A tryptophan on a helix near the start of the chain is the landmark of this site, with several nanobody side chains gathered around it. The target is an endonuclease domain-containing protein from Saprospirales, possibly just one domain of it. Every structure and outcome here is a computed prediction, untested by experiment.

Target: MSYKTVLELARWMRTNPTPAEQIFWSKVRNKKFYGLKFYRQYIIEHSNILGSKSFFISDFYCHQGKTIIEIDGDIHHYQMEYDQLREERLIEMEYNILRFENDLVLNNWNAVESELKRKLLL

Starting nanobody: QVQLVESGGGLVQAGGSLRLSCAASGSISSILILGWYRQAPGKERELVAAIRIENSSLYYADSVKGRFTISRDNAKNTVYLQMNSLKPEDTAVYYCAAILSRFLDFYWGQGTQVTVSS

Folding the sequences together gives this model.
Amino acid sequence: MSYKTVLELARWMRTNPTPAEQIFWSKVRNKKFYGLKFYRQYIIEHSNILGSKSFFISDFYCHQGKTIIEIDGDIHHYQMEYDQLREERLIEMEYNILRFENDLVLNNWNAVESELKRKLLL
Amino acid sequence: QVQLVESGGGLVQAGGSLRLSCAASGSISSILILGWYRQAPGKERELVAAIRIENSSLYYADSVKGRFTISRDNAKNTVYLQMNSLKPEDTAVYYCAAILSRFLDFYWGQGTQVTVSS
Repeated sequence: MSYKTVLELARWMRTNPTPAEQIFWSKVRNKKFYGLKFYRQYIIEHSNILGSKSFFISDFYCHQGKTIIEIDGDIHHYQMEYDQLREERLIEMEYNILRFENDLVLNNWNAVESELKRKLLL
Repeated sequence: QVQLVESGGGLVQAGGSLRLSCAASGSISSILILGWYRQAPGKERELVAAIRIENSSLYYADSVKGRFTISRDNAKNTVYLQMNSLKPEDTAVYYCAAILSRFLDFYWGQGTQVTVSS
């Protein structure tokens, strides 16, 4: 799959966030979270097999701690074990993965903030 | 696994219309993005229109904005591409595509030919 296609998808999702993504971004954009820079819909090349590249698009990314942030909605509930091996690939690449449920981001930002501080600042 | 079956392609005069359909079956509850790509001879497959299932937001390539409309029938698990004001440049094989995860696992239909004559 071409990088151009991945870039178009990432740009589209940045401009069309879910409600939880919108709330998260409102709290961290412009270095509002302790001076840290966050990226939306961040593209990671996780494999290149004989010139065939594969990509991952994270909901958010922070360079501090090389941290991927995923906000999981109802689709995560249906996602059997499809991505488990590929997530291990990201961990082997030394990424840290933080997951928050949609409802937590929507309804309890203080809990999200506490976990972000714990993982990113300590 | 997801299976995608396209229909509705054909030959049409410039300025005409076609409606493409794509019926999805299988593990459809896991679909993140459902949409249409096209590939003209000697060119890369390009994204034409898509729906983000989680929030129903829509994407259109600049070349089709205002002429093409993507829509979804949840009851039939079907996505449509209404193509109006067709141009010879729209001639391509049109593929339905489903993206099941953030690791961008694409599932493709077999494609349907659209030919627009001048």

Numbering runs sequentially along each chain, with no antibody scheme. The binder's CDR2 loop lies against that tryptophan, the target's Trp12, while CDR3 reaches a strand around the target's Ile57 and a helix carrying Asp83. Each mutant is built on the best design so far, called the template.

## Mutant 1: A50V and D105W

Think of A50V with D105W as a neutral pair for predicted binding, leaving the template unchanged. In CDR2, valine touches the target's Trp12 just as alanine does. In CDR3, Asp105 has a salt bridge to the target's Arg86 but sits near its like-charged Asp83. Tryptophan exchanges both for packing on the target's Met80 and Tyr82, perhaps an even trade.

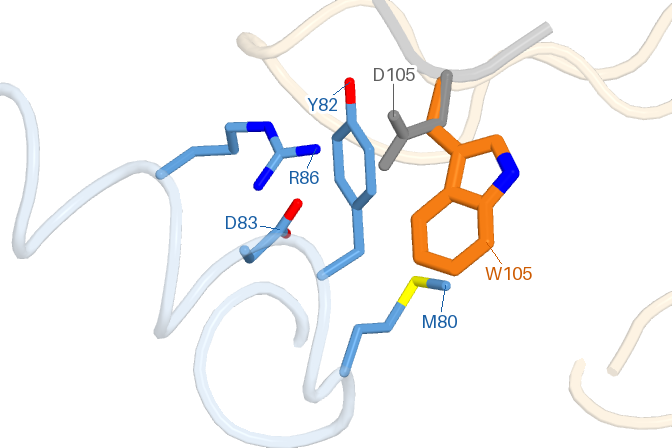
D105W beside the target's Met80, Tyr82, Asp83 and Arg86, with the old side chain gray, the new one orange and target residues blue. Dashes in these pictures mark polar contacts in a single prediction; a bond that most other predictions lack is treated as absent in the text.

## Mutant 2: I33W and Y59F

The predicted affinity with I33W and Y59F trails the template's. Both positions still touch the target's Trp12, and the tryptophan in CDR1 also reaches Leu9. However, the binder's Asn55 loses its hydrogen bond to the backbone of the target's Pro17. The added bulk may nudge CDR2, though the missing tyrosine hydroxyl could also matter.

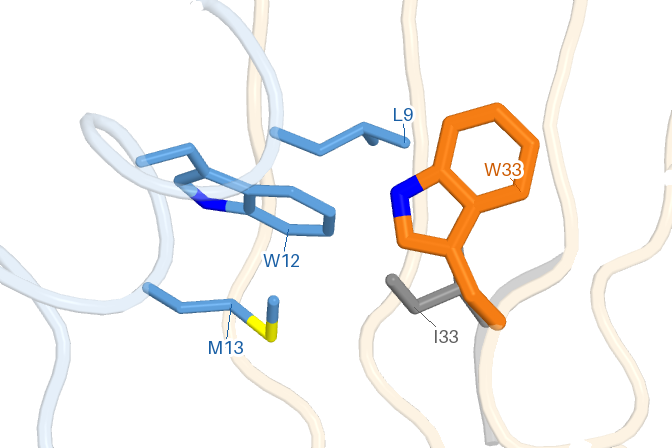
I33W with the target's Leu9, Trp12 and Met13.

## Mutant 3: S30T and N55S

With S30T and N55S in place, the binder is expected to bind less well. CDR1 position 30 only grazes the target either way. In CDR2, Asn55 hydrogen-bonds to the backbone of the target's Asn16 and Pro17 and rests on Thr18, whereas serine makes no lasting contact. Its shorter reach is the likelier cause.

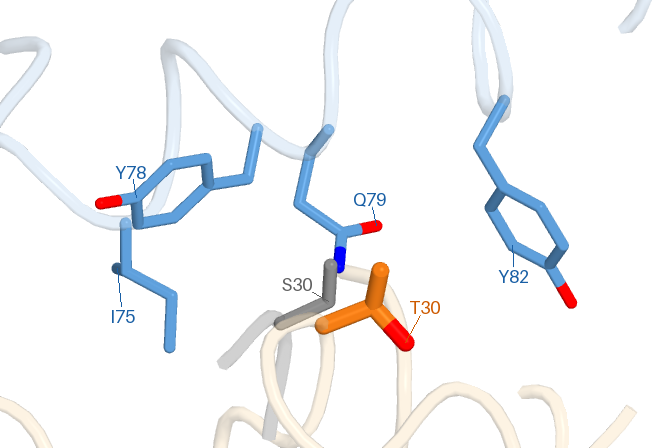
S30T near the target's Ile75, Tyr78, Gln79 and Tyr82.

## Mutant 4: Y59F and F103V

Relative to the template, Y59F with F103V greatly weakens the modelled association. Position 59 stays on the target's Trp12. The ring of CDR3's Phe103 nestles among the target's His46, Phe56, Asp83, Arg86, Glu87 and Leu90, and valine retains only Arg86. Underfilling this pocket probably does much of the damage, though Y59F is never tested alone.

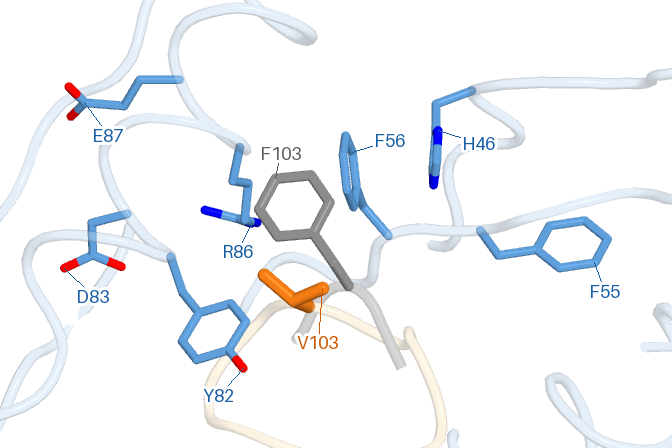
F103V among the target's His46, Phe56, Asp83, Arg86 and Glu87.

## Mutant 5: N55W and F103Y

Think of N55W with F103Y as a downgrade to predicted binding. Tryptophan lies on the target's Thr18 and Pro19 but gives up the asparagine's hydrogen bonds to the backbone. Tyrosine keeps most of the Phe103 contacts, losing the target's His46 and adding a hydrogen bond to the Glu87 backbone. The lost Asn55 bonds are again a suspect, although either edit could contribute.

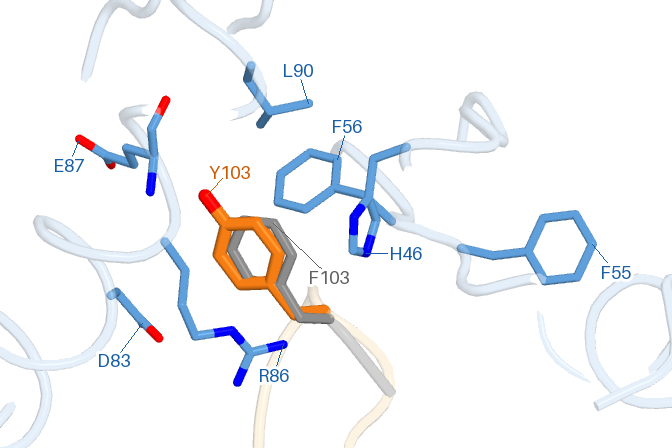
F103Y with the target's His46, Phe56, Arg86, Glu87 and Leu90.

## Mutant 6: R102F and D105N

The computed affinity with R102F and D105N falls below the template's. At CDR3 position 102, phenylalanine preserves the packing on the target's Phe56 and the backbone pairing with Ile57, but cannot replace arginine's salt bridges to Asp59 and Glu70. Asn105 leaves the target's Asp83 and Arg86 for Tyr82. Putting an uncharged ring beside an acidic patch looks costly.

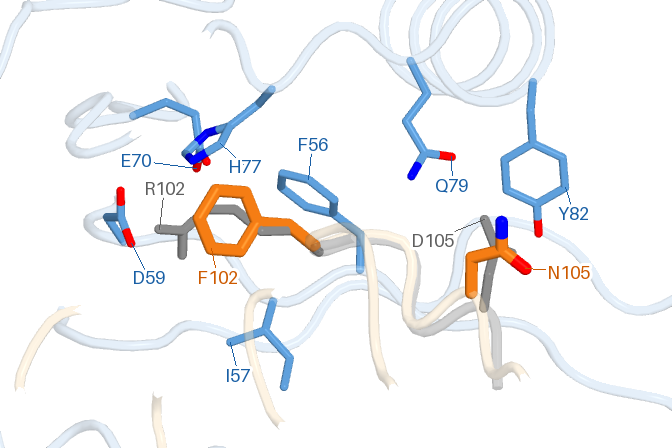
R102F and D105N with the target's Phe56, Ile57, Asp59, Glu70 and Tyr82.

## Mutant 7: S29D and L32F

Carrying S29D and L32F, the binder is predicted to bind better, and this becomes the template. Both edits are in CDR1. Asp29 settles against the target's Tyr78, which serine only brushes, and Phe32 rests on Met13 where leucine meets Ile75. An aromatic ring suits methionine's pliable, greasy side chain. CDR3 also gains contacts with the target's Tyr82, so the benefit may be spread out.

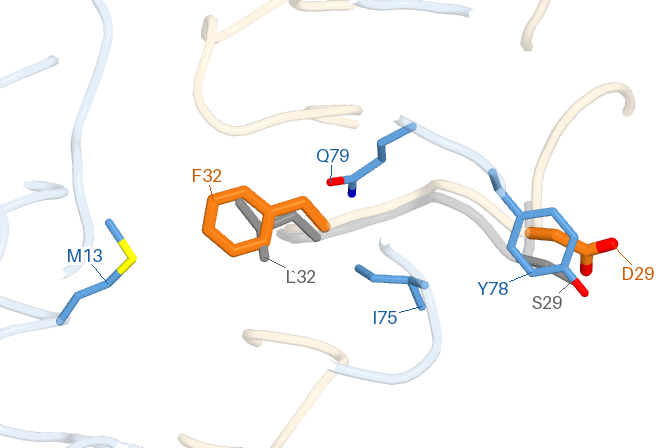
S29D and L32F with the target's Met13, Ile75, Tyr78 and Gln79.

## Mutant 8: F103D and L104F

Against the new template, F103D with L104F sharply weakens the predicted association. Aspartate hydrogen-bonds to the target's Tyr82 but loses His46, Asp83, Glu87 and Leu90. A small acid seems ill suited to a pocket that holds a ring and already has acidic walls. Next door in CDR3, Phe104 keeps the target's Met1 and Ile57 while trading Val6 for Leu9.

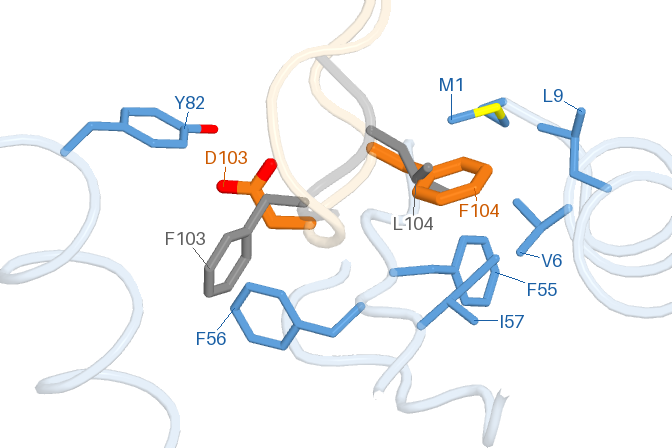
F103D and L104F with the target's Met1, Val6, Leu9, Phe56, Ile57 and Tyr82.

## Mutant 9: S30F and I33Y

Think of S30F with I33Y as a major downgrade to modelled binding. Both rings add contacts: Phe30 extends from the target's Tyr78 to Tyr82, and Tyr33 from Trp12 to Leu9 and Met13. Meanwhile, the binder's Arg52 comes off the target's Met13, and its Leu58 loses a backbone hydrogen bond to Trp12. As with I33W, a large residue at 33 may crowd CDR2.

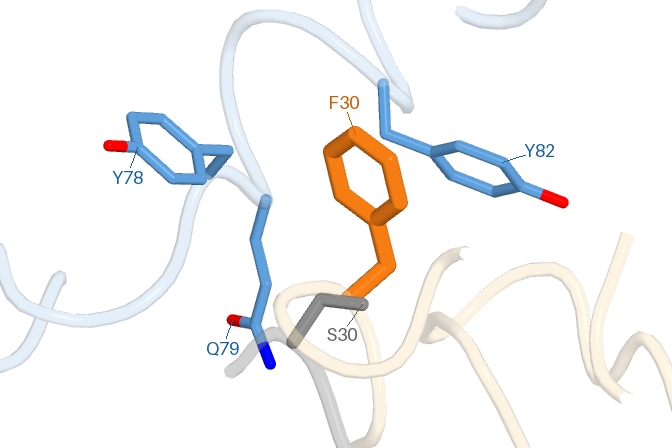
S30F beside the target's Tyr78, Gln79 and Tyr82.

## Mutant 10: I28V and D105N

The predicted affinity with I28V and D105N exceeds the template's, so both edits carry forward. CDR1 position 28 has no stable contact before or after. Asn105 keeps aspartate's packing and hydrogen bond with the target's Tyr82, shedding both the Arg86 salt bridge and the repulsion from Asp83. A neutral amide may fit these mixed charges better. Its presence here also points to R102F as the likelier problem in mutant 6.

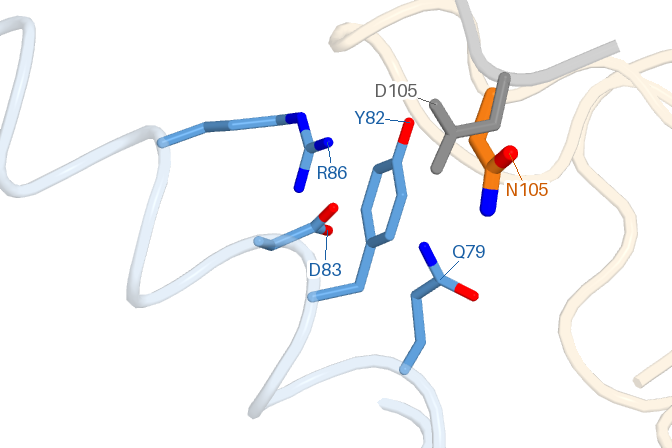
D105N with the target's Gln79, Tyr82, Asp83 and Arg86.

## Mutant 11: S30G and S101K

Given S30G and S101K, the binder is expected to bind far worse. Position 30 remains at the fringe. In CDR3, lysine abandons Ser101's hydrogen bond to the target's Asp83 and reaches for Asp59 and the Ile71 backbone. The binder's Arg102, which in the template forms salt bridges with the target's Glu21 and Asp59, loses Glu21. The neighboring positive charges may be competing.

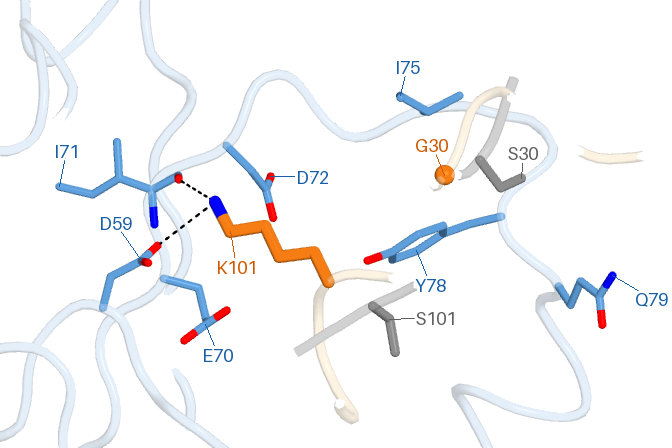
S101K and S30G with the target's Asp59, Ile71, Ile75, Tyr78 and Gln79.

## Mutant 12: S101K and R102M

Compared with the template, S101K with R102M leaves the computed association much weaker. Lysine again bridges to the target's Asp59. Methionine moves off to the target's Tyr78, Asp83 and Arg99, giving up arginine's salt bridges, its hydrogen bond to Gln41 and the backbone pairing with Ile57. A positive charge one position earlier appears to be no substitute for that network.

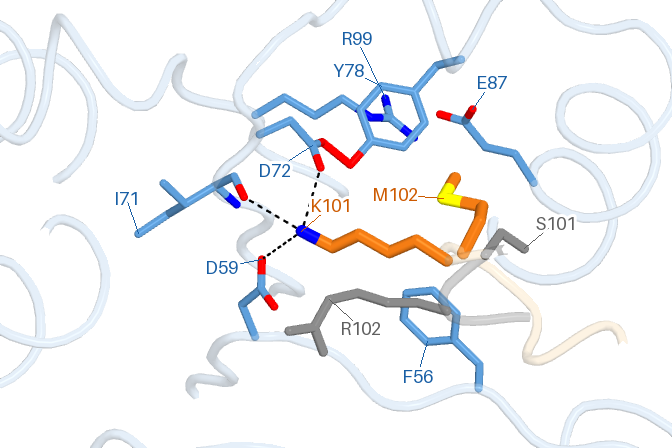
R102M and S101K with the target's Phe56, Asp59, Ile71, Tyr78 and Arg99.

## Mutant 13: S30H and F106Y

Think of S30H with F106Y as an upgrade to predicted binding, and as the next template. Serine skims the target's Tyr78 and Gln79, whereas His30 lies against His77, a polar ring on an exposed loop. In CDR3, Tyr106 stays on the target's Met1, and Ile99 shifts there from Leu9. The new histidine contact is an appealing explanation, but the edits cannot be separated.

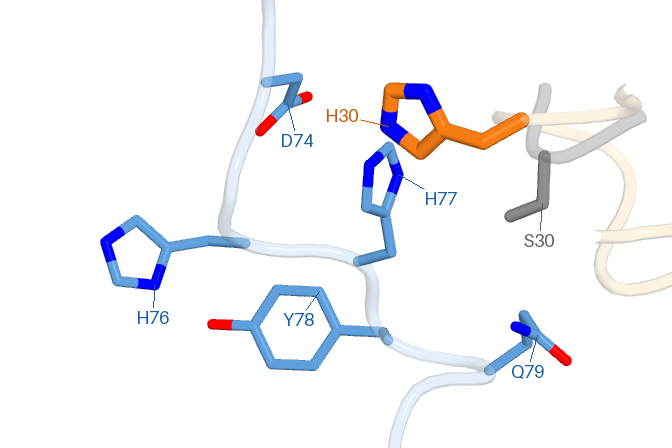
S30H beside the target's His76, His77, Tyr78 and Gln79.

## Mutant 14: F32Y and L100H

The modelled affinity with F32Y and L100H lags far behind the template's. Tyr32 remains on the target's Met13, and CDR3's His100 meets Met80 where leucine hardly touches Gln79. The binder's Arg102 gains the target's Glu70 but loses a hydrogen bond to the Ile57 backbone and its packing on Asp59. These changes do not readily explain so large a drop.

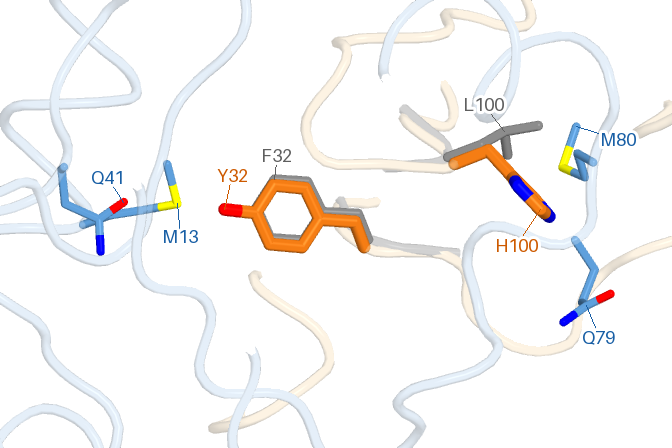
L100H and F32Y with the target's Met13, Gln41, Gln79 and Met80.

## Mutant 15: E54S and S101R

With E54S and S101R, the binder is predicted to bind much less well. In CDR2, serine removes a like-charge encounter with the target's Glu21, but also a hydrogen bond to Asn102 and most contact with Thr18. Arg101 leaves the target's Asp83 for Asp59, Asp72 and the Ile71 backbone, while the binder's Arg102 loses some of its hold. As with lysine, new salt bridges may come at the neighbor's expense.

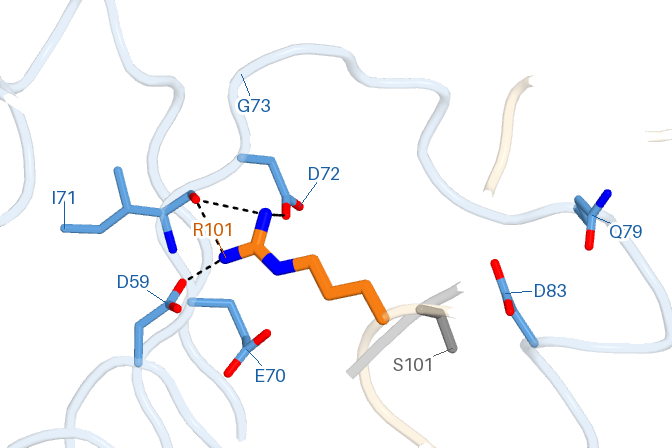
S101R with the target's Asp59, Ile71, Asp72 and Asp83.

## Mutant 16: L58Y and R102V

Relative to the template, L58Y with R102V severely weakens the predicted association. CDR2 position 58 bonds to the target's Trp12 through its backbone, which tyrosine preserves. Val102 keeps the target's Phe56 and the pairing with Ile57, but is too short and nonpolar to engage Glu21, Gln41 or Asp59. That loss is the more probable cause.

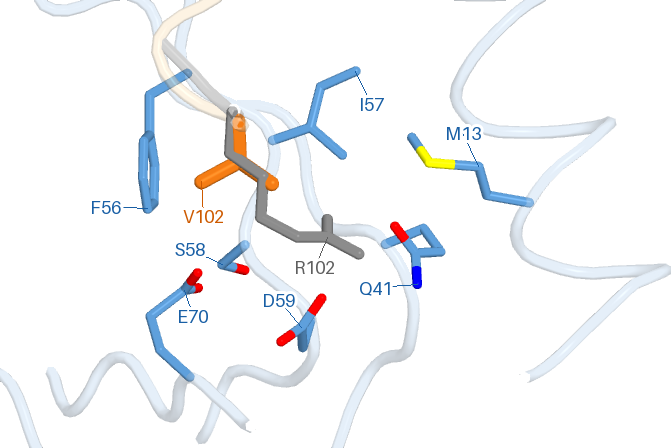
R102V with the target's Gln41, Phe56, Ile57 and Asp59.

## Mutant 17: R52S and I99F

Think of R52S with I99F as a steep downgrade to computed binding. CDR2's Arg52 lies across the target's Trp12 and Met13 and forms a salt bridge with Glu21, while serine keeps only Trp12. The binder's nearby Glu54 and Asn55 lose hydrogen bonds too, suggesting that arginine steadies the loop. Phe99 adds the target's Leu9 to its Met1 contact, without rescuing the pair.

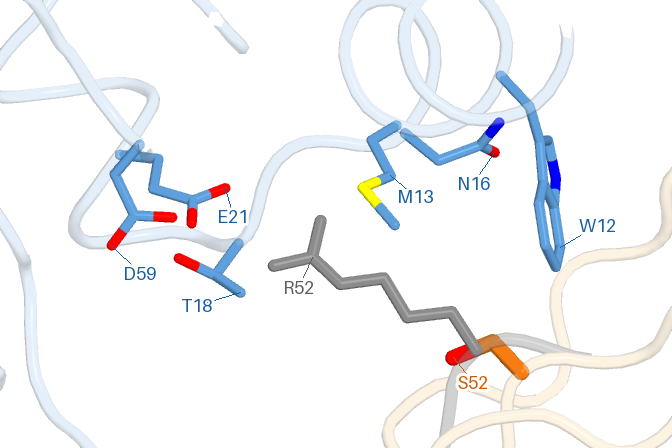
R52S with the target's Trp12, Met13, Asn16, Thr18 and Glu21.

## What the target wants

The best design is mutant 13, which carries I28V, S29D, S30H, L32F, D105N and F106Y. It is predicted to bind far better than the starting nanobody, with a confidently modelled interface.

Final nanobody: QVQLVESGGGLVQAGGSLRLSCAASGSVDHIFILGWYRQAPGKERELVAAIRIENSSLYYADSVKGRFTISRDNAKNTVYLQMNSLKPEDTAVYYCAAILSRFLNYYWGQGTQVTVSS

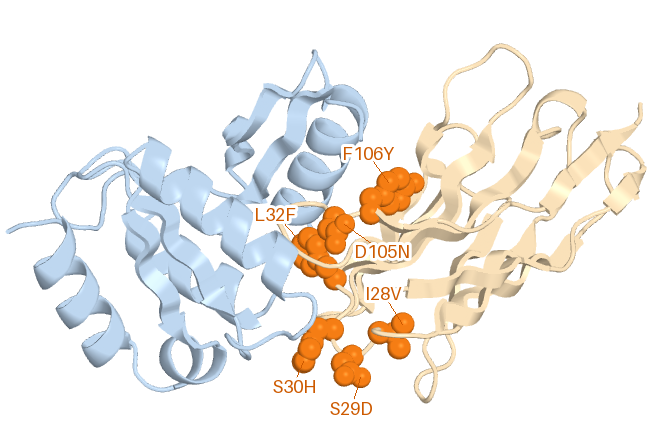
The final complex, with the target pale blue, the binder pale orange and side chains that differ from the start as orange spheres.

Since edits always come in pairs, these lessons are inferences. The predictions favor a CDR3 with small, polar Ser101 facing the target's Asp83, long, positive Arg102 reaching its Glu21 and Asp59, and aromatic Phe103 filling the pocket between its Phe56 and Leu90. The binder's Leu104 covers hydrophobic surface at the target's Met1, Val6 and Ile57, and neutral Asn105 suits the target's Tyr82.

Around the target's Trp12, the predictions favor compact Ile33, Arg52 for both packing and charge, and Asn55 for hydrogen bonds to the adjoining loop's backbone. The gains come with edits at the edges, including Phe32 against the target's Met13 and His30 against its His77.

They disfavor large rings at binder position 33, long positive side chains at 101, small residues at 103, and giving up Arg52, Asn55 or Arg102. Extra contacts offer little predicted benefit when they displace those already holding the interface together.